# Changing side chains on a minibinder for a Moritella viscosa S-layer protein

The target is an S-layer domain-containing protein from Moritella viscosa, possibly a single domain of it.

Target sequence: MTLGKAGDAPVASNINIDKLSPTVGELLTGTYDFTDIDGDLEGISTFKWYANNTEILGATGLTYTLLNTEEGKTITFSVMPVASTGTPLTGTEQKSQETDRVGI

Starting binder sequence: SDEDFEYFVSEAREVIEEEGLGAEEEEYFNAVLEAAEEDEELKEIFSSFSEGQREQMVYDLIRIVKRNLAKAEELSQ

A model of the two together, with the target as the first chain:
């Protein structure tokens, strides 16, 4: 058995969206786990939301309320994990699975 | 820029005063901001925030701080 050898960078995993069949106007919440093999605590991780794999500009919170512009598109949430200490502070962006296409 | 980051910190402090965080939560919150101040990549990300994005990010950070303190307490048995 071989444990993975991560560097000092933090890791986000289990990236999910709380609703898989969302509709316009619904509030979506992203969820994730944070781990750092050196034991550093999480800092100010950053987030993105995507519609049909294109970044939704300005949507950088843990939550996002769907607008009419997302109708018919799939939604993905991502986390770039950030540690509170250590070097590097930032890890690799990880994305959720896609939702169903946004309904009305 | 340093001015955009300083504005972000000022807004963040106003929010945590209104939220009434405990001493440990405030200490952790401030430590995260201090680390970010020394990281140019993070400062550039913060400088791109609109007013609404900054507000959302502060509340997200409060959620992160609370989650991590809960984990630390659990692990320190």
């Amino acid at each position: 058995m071989t444990l993975g050898k991560a560097g000092d960078a933090p890791v986000a995993s289990n990236i999910n969206i709380d609703k898989l069949s969302p509709t316009v106007g619904e509030l979506l919440t992203g969820t994730y786990d944070f781990t750092d093999i050196d034991g550093d605590l999480e800092g100010i991780s950053t987030f993105k939301w995507y519609a049909n794999n294109t970044e939704i500009l300005g949507a950088t919170g843990l939550t996002y309320t769907l607008l009419n512009t997302e109708e018919g598109k799939t939604i993905t949430f991502s986390v770039m994990p950030v540690a509170s200490t250590g070097t590097p502070l930032t890890g690799t962006e990880q994305k959720s699975q896609e939702t169903d296409r946004v309904g009305i | 820029s340093d001015e955009d980051f300083e504005y972000f910190v000022s807004e963040a402090r106003e929010v945590i005063e209104e939220e009434g965080l405990g001493a440990e939560e405030e200490e952790y919150f401030n430590a995260v901001l201090e680390a970010a101040e020394e990281d140019e990549e993070l400062k550039e990300i913060f400088s791109s925030f609109s007013e609404g994005q900054r507000e959302q990010m502060v509340y997200d950070l409060i959620r992160i701080v609370k989650r991590n303190l809960a984990k630390a307490e659990e692990l320190s048995q």

Every structure and binding effect described here is computed, not measured.

## 1. p.Gly52Ser + p.Arg63Thr

Against the target, this variant is predicted to perform better than its parent, the starting design. Both changes lie in binder helix 4. Position 52 makes no lasting contact as either residue, while Thr63 rests against target Leu62 as arginine did. Binder Glu41 also gains packing against target Thr90. Serine generally suits a helix better than glycine, but neither change is tested alone. Both enter the new parent.

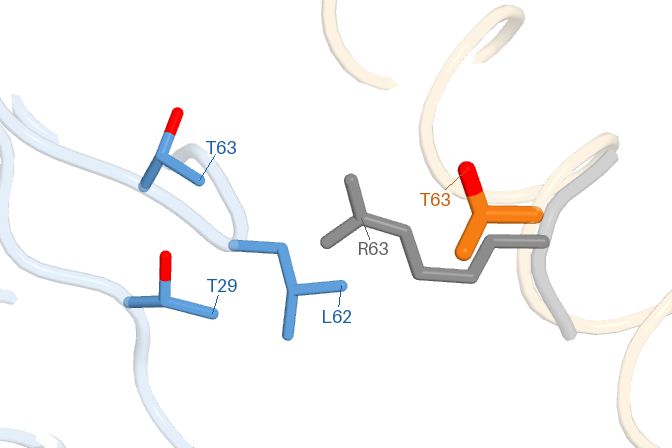
p.Arg63Thr beside target Thr29, Leu62 and Thr63, with the old side chain gray, the new one orange and target residues blue. The close-ups each come from a single predicted structure, whose polar contacts are dashed; the text counts only contacts that most of the models share.

## 2. p.Gln53Asn

What this change produces is weaker predicted binding. In binder helix 4, Gln53 lies against target Gly58 and hydrogen-bonds to target Thr60. Asparagine keeps the packing but loses the bond, probably because its amide sits on a chain one carbon shorter. The parent keeps glutamine.

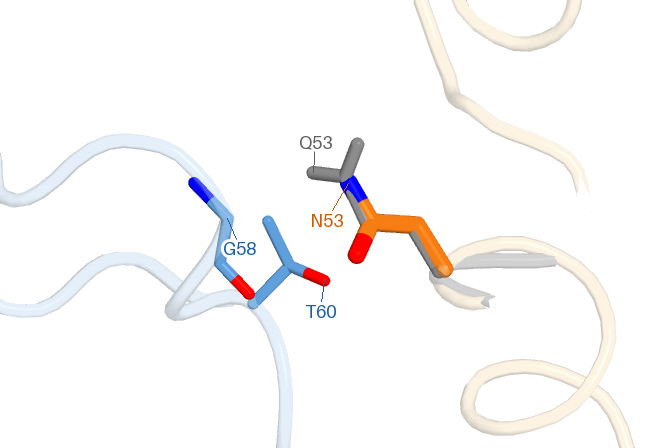
p.Gln53Asn with target Gly58 and Thr60.

## 3. p.Phe5Ser + p.Glu6Arg

These changes probably leave the binder holding the target more tightly, according to the prediction. Both sit in binder helix 1, with no persistent target contact before or after. Elsewhere, binder Val32 now meets target Ser84, and binder Phe46 meets target Thr46. The effect appears indirect, and the contacts do not reveal its cause. The pair is carried forward.

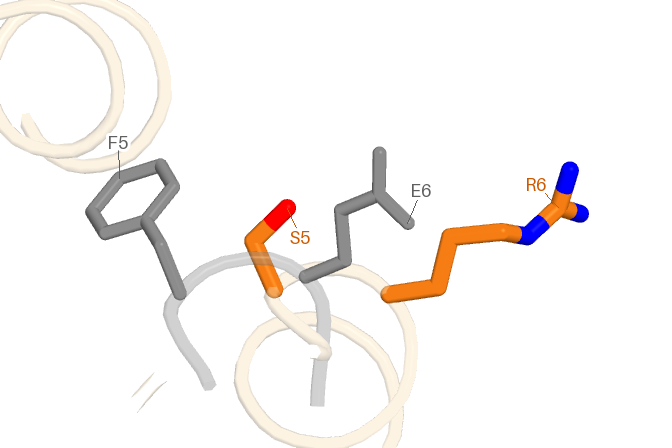
p.Phe5Ser + p.Glu6Arg, with no target residue near enough to draw.

## 4. p.Leu61Phe + p.Asn68Gln

Modelled binding deteriorates after these changes to binder helix 4. Leu61 rests on target Ile44, and the larger phenylalanine spreads onto target Gly43 too. Gln68 still touches target Glu42 but lacks the hydrogen bond Asn68 made to it. Binder Phe46 also loses target Thr46. Either the added bulk or the missing bond could be responsible, and the parent stays.

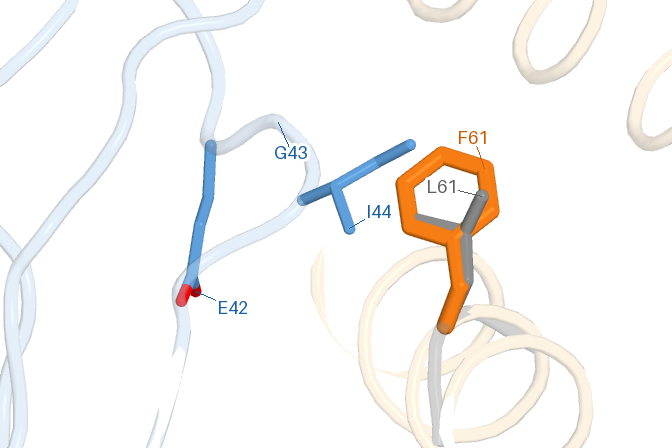
p.Leu61Phe with target Glu42, Gly43 and Ile44.

## 5. p.Asn68Arg

This form is expected to perform on a par with the parent. In binder helix 4, Arg68 replaces the hydrogen bond to target Glu42 with packing and a salt bridge. Its neighbour Arg67, however, loses a hydrogen bond to target Tyr32. Gain and loss may cancel, and asparagine is retained.

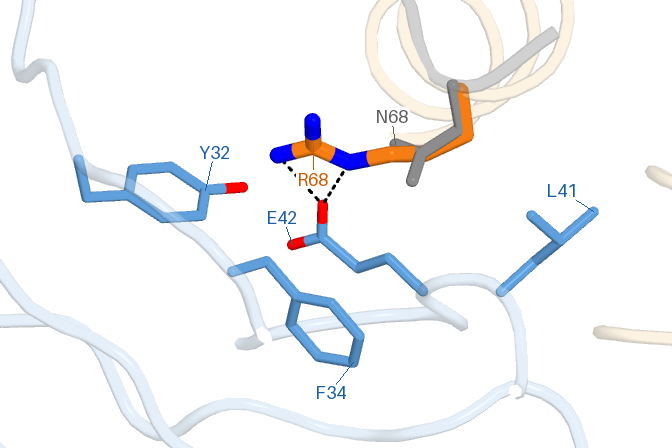
p.Asn68Arg with target Tyr32, Phe34, Leu41 and Glu42.

## 6. p.Tyr28Asn

The computed result of this change is essentially unaltered binding. Tyr28, in binder helix 2, leans on target Leu41 and hydrogen-bonds to the backbone of target Glu42. The smaller asparagine holds neither contact, but binder Asn68 takes up both, which may compensate. Binder Arg67 loses its bond to target Tyr32. The change is not adopted.

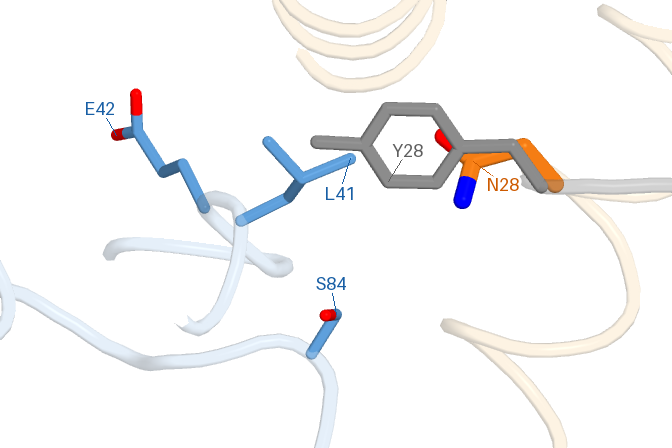
p.Tyr28Asn with target Leu41, Glu42 and Ser84.

## 7. p.Tyr28Leu

In the model, this change probably leaves the binder holding the target about as tightly. Leucine preserves the hydrophobic contact with target Leu41, but its side chain cannot bond to the backbone of target Glu42. Binder Asn68 again reaches both target residues. Tyrosine thus seems replaceable, though with nothing gained it stays in the parent.

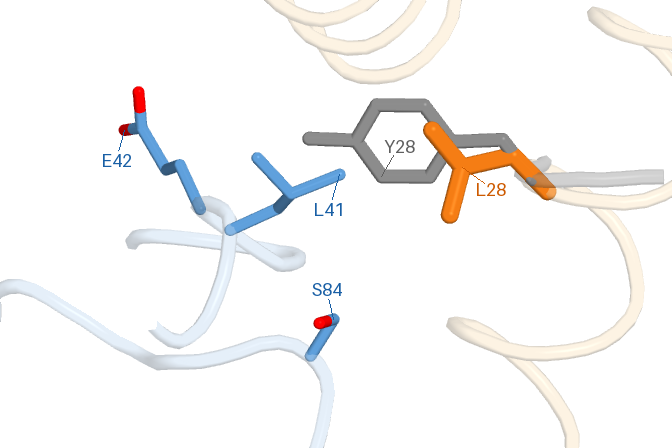
p.Tyr28Leu with target Leu41, Glu42 and Ser84.

## 8. p.Val32Trp + p.Arg67Gln

Predicted binding deteriorates sharply after these changes. In the parent, Val32 of binder helix 2 nestles against target Gly43, Ile44 and Ser84, while Arg67 of helix 4 hydrogen-bonds to target Tyr32 and forms a salt bridge with target Glu42. The variant cannot be placed reliably, so its contacts are unknown. Tryptophan may be too large, and neutral glutamine cannot form the salt bridge. Both are discarded.

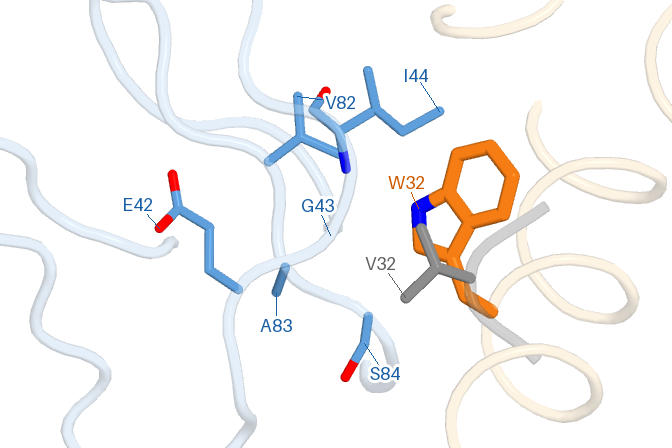
p.Val32Trp with target Glu42, Gly43, Ile44, Val82, Ala83 and Ser84.

## 9. p.Phe46Val

Against the target, this form is computed to outperform the parent. Phe46, in binder helix 3, covers target Ile44 and Thr46, whereas valine only grazes Ile44. The surroundings rearrange: binder Phe49 takes over target Thr46, and binder Arg67 settles against target Tyr32. Binder Leu42 moves from target Val82 and Thr90 to Leu89, and binder Val32 leaves target Ser84. Removing the ring may let the binder seat itself more favorably. This variant becomes the parent.

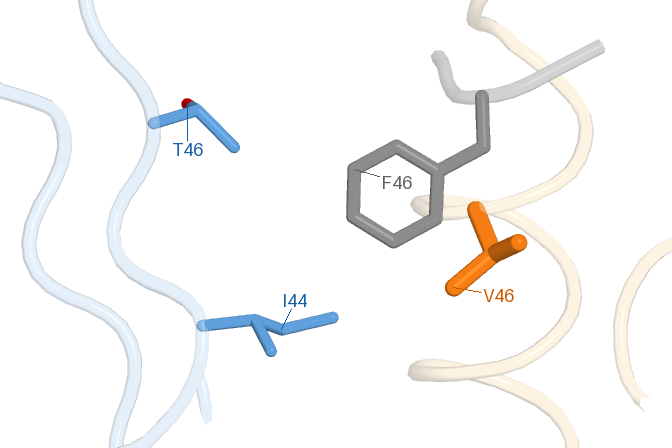
p.Phe46Val with target Ile44 and Thr46.

## 10. p.Asp2Ile

What this change yields is much the same predicted binding. Position 2, at the start of binder helix 1, does not engage the target as either residue, which fits the lack of effect from trading a charge for a hydrophobic group. Aspartate stays.

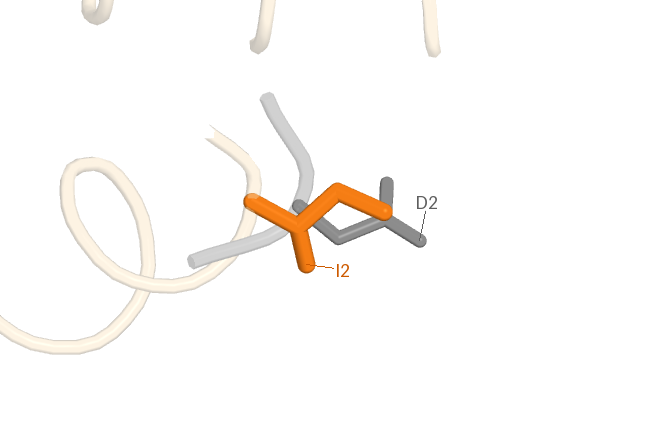
p.Asp2Ile, with no target residue within drawing range.

## 11. p.Gln56Asp + p.Asp60Asn

By prediction, this pair in binder helix 4 leaves the binder holding the target less tightly. Gln56 only brushes target Gly61, whereas Asp56 packs against and hydrogen-bonds to target Thr60 and Gly61. Asp60 sits against target Phe47, Gly61 and Leu62 and bonds to the Leu62 backbone. Asn60 keeps that bond and adds one to the target Thr60 backbone, but no longer packs against Leu62.

Extra contacts therefore do not guarantee a better design. A neutral amide may suit this site less well than a carboxylate, a stronger acceptor for backbone NH groups. The parent is kept.

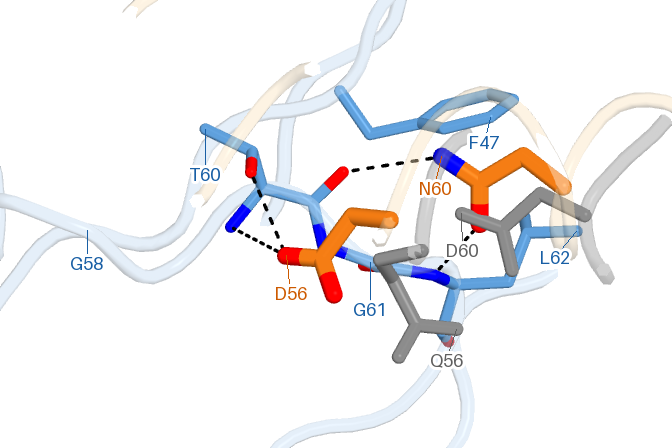
p.Gln56Asp + p.Asp60Asn with target Phe47, Gly58, Thr60, Gly61 and Leu62.

## 12. p.Gln56Asp + p.Leu69Val

Modelled binding remains comparable after these changes to binder helix 4. This time Asp56 forms no lasting contact, giving up glutamine's light touch on target Gly61, and position 69 is unengaged before and after. That points toward p.Asp60Asn as the source of the previous decline, although it is never tested alone. Neither change is kept.

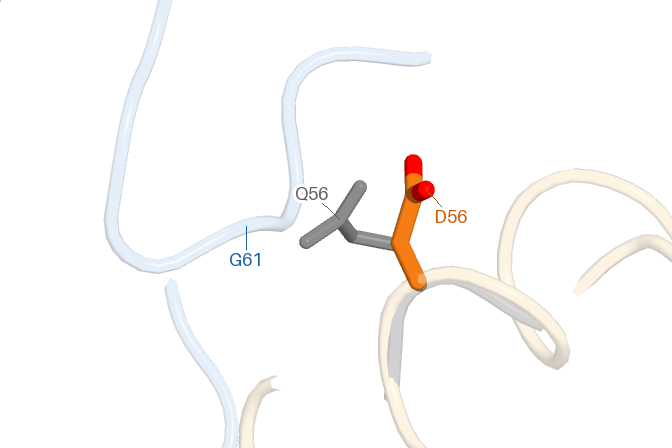
p.Gln56Asp with target Gly61.

## 13. p.Met57Ala

This form is predicted to perform worse than the parent. Met57, in binder helix 4, only skims target Ile44 in the current pose. Alanine loses even that, though binder Gln56 now rests on target Gly61. So faint a contact hardly explains the decline, and methionine may also support the binder's own packing. It is retained.

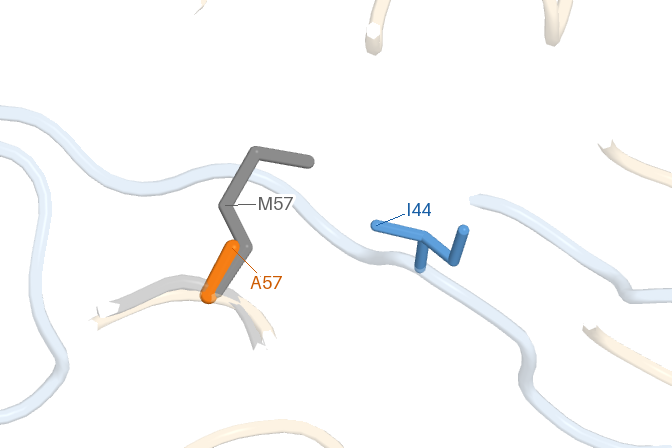
p.Met57Ala with target Ile44.

## 14. p.Asp60Val + p.Asn68Met

What these changes produce is far weaker predicted binding, with no trustworthy pose. Both put hydrophobic side chains at polar contacts of binder helix 4. Valine cannot reproduce the bond from Asp60 to the target Leu62 backbone, and methionine is a poor substitute for Asn68 as a partner for target Glu42. Either loss could matter, and the parent stands.

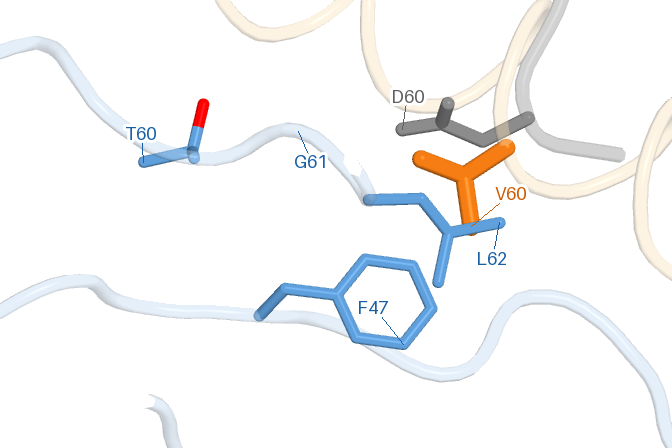
p.Asp60Val, laid onto the parent's pose, with target Phe47, Thr60, Gly61 and Leu62.

## 15. p.Leu61Gly + p.Ile64Arg

The prediction is that these changes leave the binder holding the target far less tightly. In helix 4 of the parent, Leu61 contacts target Ile44 and Ile64 contacts target Glu42. No dependable complex emerges for the variant. Glycine removes a hydrophobic side chain and tends to loosen helices, while arginine may not fit despite the acid nearby. The pair is dropped.

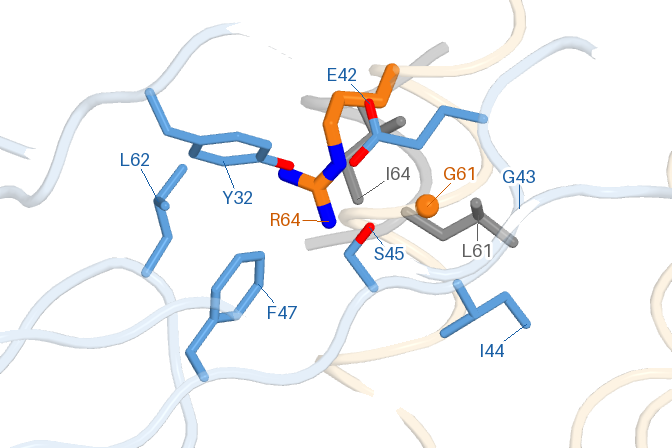
p.Leu61Gly + p.Ile64Arg with target Tyr32, Glu42, Gly43, Ile44, Ser45, Phe47 and Leu62.

## 16. p.Tyr28Lys + p.Asp60Met

Computed binding deteriorates greatly after these changes, and the pose becomes uncertain. Lysine replaces the helix 2 tyrosine that meets target Leu41 and Glu42, and methionine removes the helix 4 carboxylate that bonds to the target Leu62 backbone. Since binder position 28 tolerates asparagine and leucine, position 60 is the likelier cause, though lysine could contribute. The parent is unchanged.

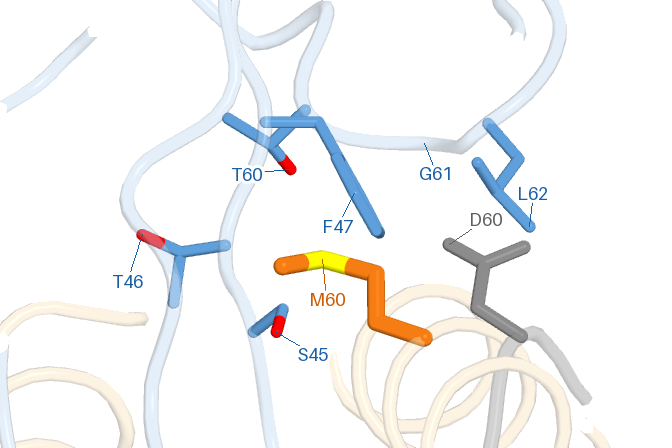
p.Asp60Met, superimposed on the parent's pose, with target Ser45, Thr46, Phe47, Thr60, Gly61 and Leu62.

## 17. p.Val32Thr + p.Asn68Asp

Against the target, this form is expected to perform far worse than the parent. In binder helix 2, Thr32 keeps valine's contact with target Gly43 and adds target Ser84. In helix 4, Asp68 bonds to the backbone of target Glu42 but brings a negative charge close to that residue's own. Binder Arg67 stops packing against target Tyr32, while binder Ile45 gains target Met80. Repulsion is a plausible cause, though threonine's polarity may also count. Neither change is adopted.

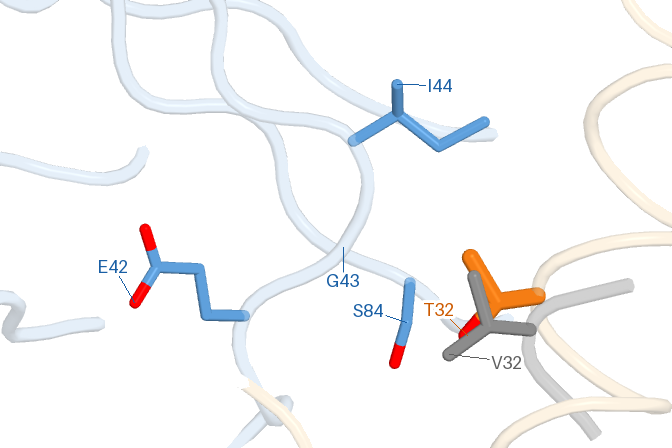
p.Val32Thr with target Glu42, Gly43, Ile44 and Ser84.

## The resulting design

The best design is variant 9, carrying p.Phe5Ser + p.Glu6Arg + p.Phe46Val + p.Gly52Ser + p.Arg63Thr. It is predicted to bind far better than the starting design, and its interface is modelled with confidence.

Final binder sequence: SDEDSRYFVSEAREVIEEEGLGAEEEEYFNAVLEAAEEDEELKEIVSSFSESQREQMVYDLITIVKRNLAKAEELSQ

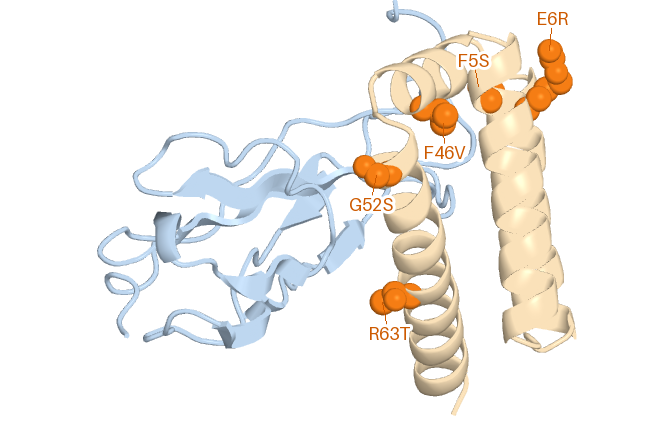
The whole final complex, with the target pale blue, the binder pale orange and side chains that differ from the start as orange spheres.

## What this target wants from a binder

The predictions favor a binder that pairs polar contacts with moderate hydrophobic packing, mostly on target loops. Helix 4 carries much of the interface. Its Asp60 meets target Phe47, Gly61 and the Leu62 backbone, and every variant replacing it fares worse, always alongside another change. Near target Glu42, the models favor binder Arg67, which also engages target Tyr32, and asparagine or arginine at binder position 68.

For packing, they favor aliphatic binder residues: Val32 against target Gly43, Leu42 and Leu61 against Ile44, Ile45 against Val82, and Ile64 against Glu42. Binder Asp39 and Glu41 meet the target's Leu89–Thr90 loop but are untested. Valine is preferred to phenylalanine at binder position 46, with Phe49 covering target Thr46. Binder Gln53 and Met57 are worth keeping despite lacking firm contacts in the final model, while position 28 allows some latitude.

The predictions argue against shortening binder residues 53 or 57. More tentatively, since the evidence comes from paired changes, they disfavor a hydrophobic residue at 60, an acid at 68, a large ring at 32 or 61, glycine at 61, arginine at 64 and loss of the positive charge at 67.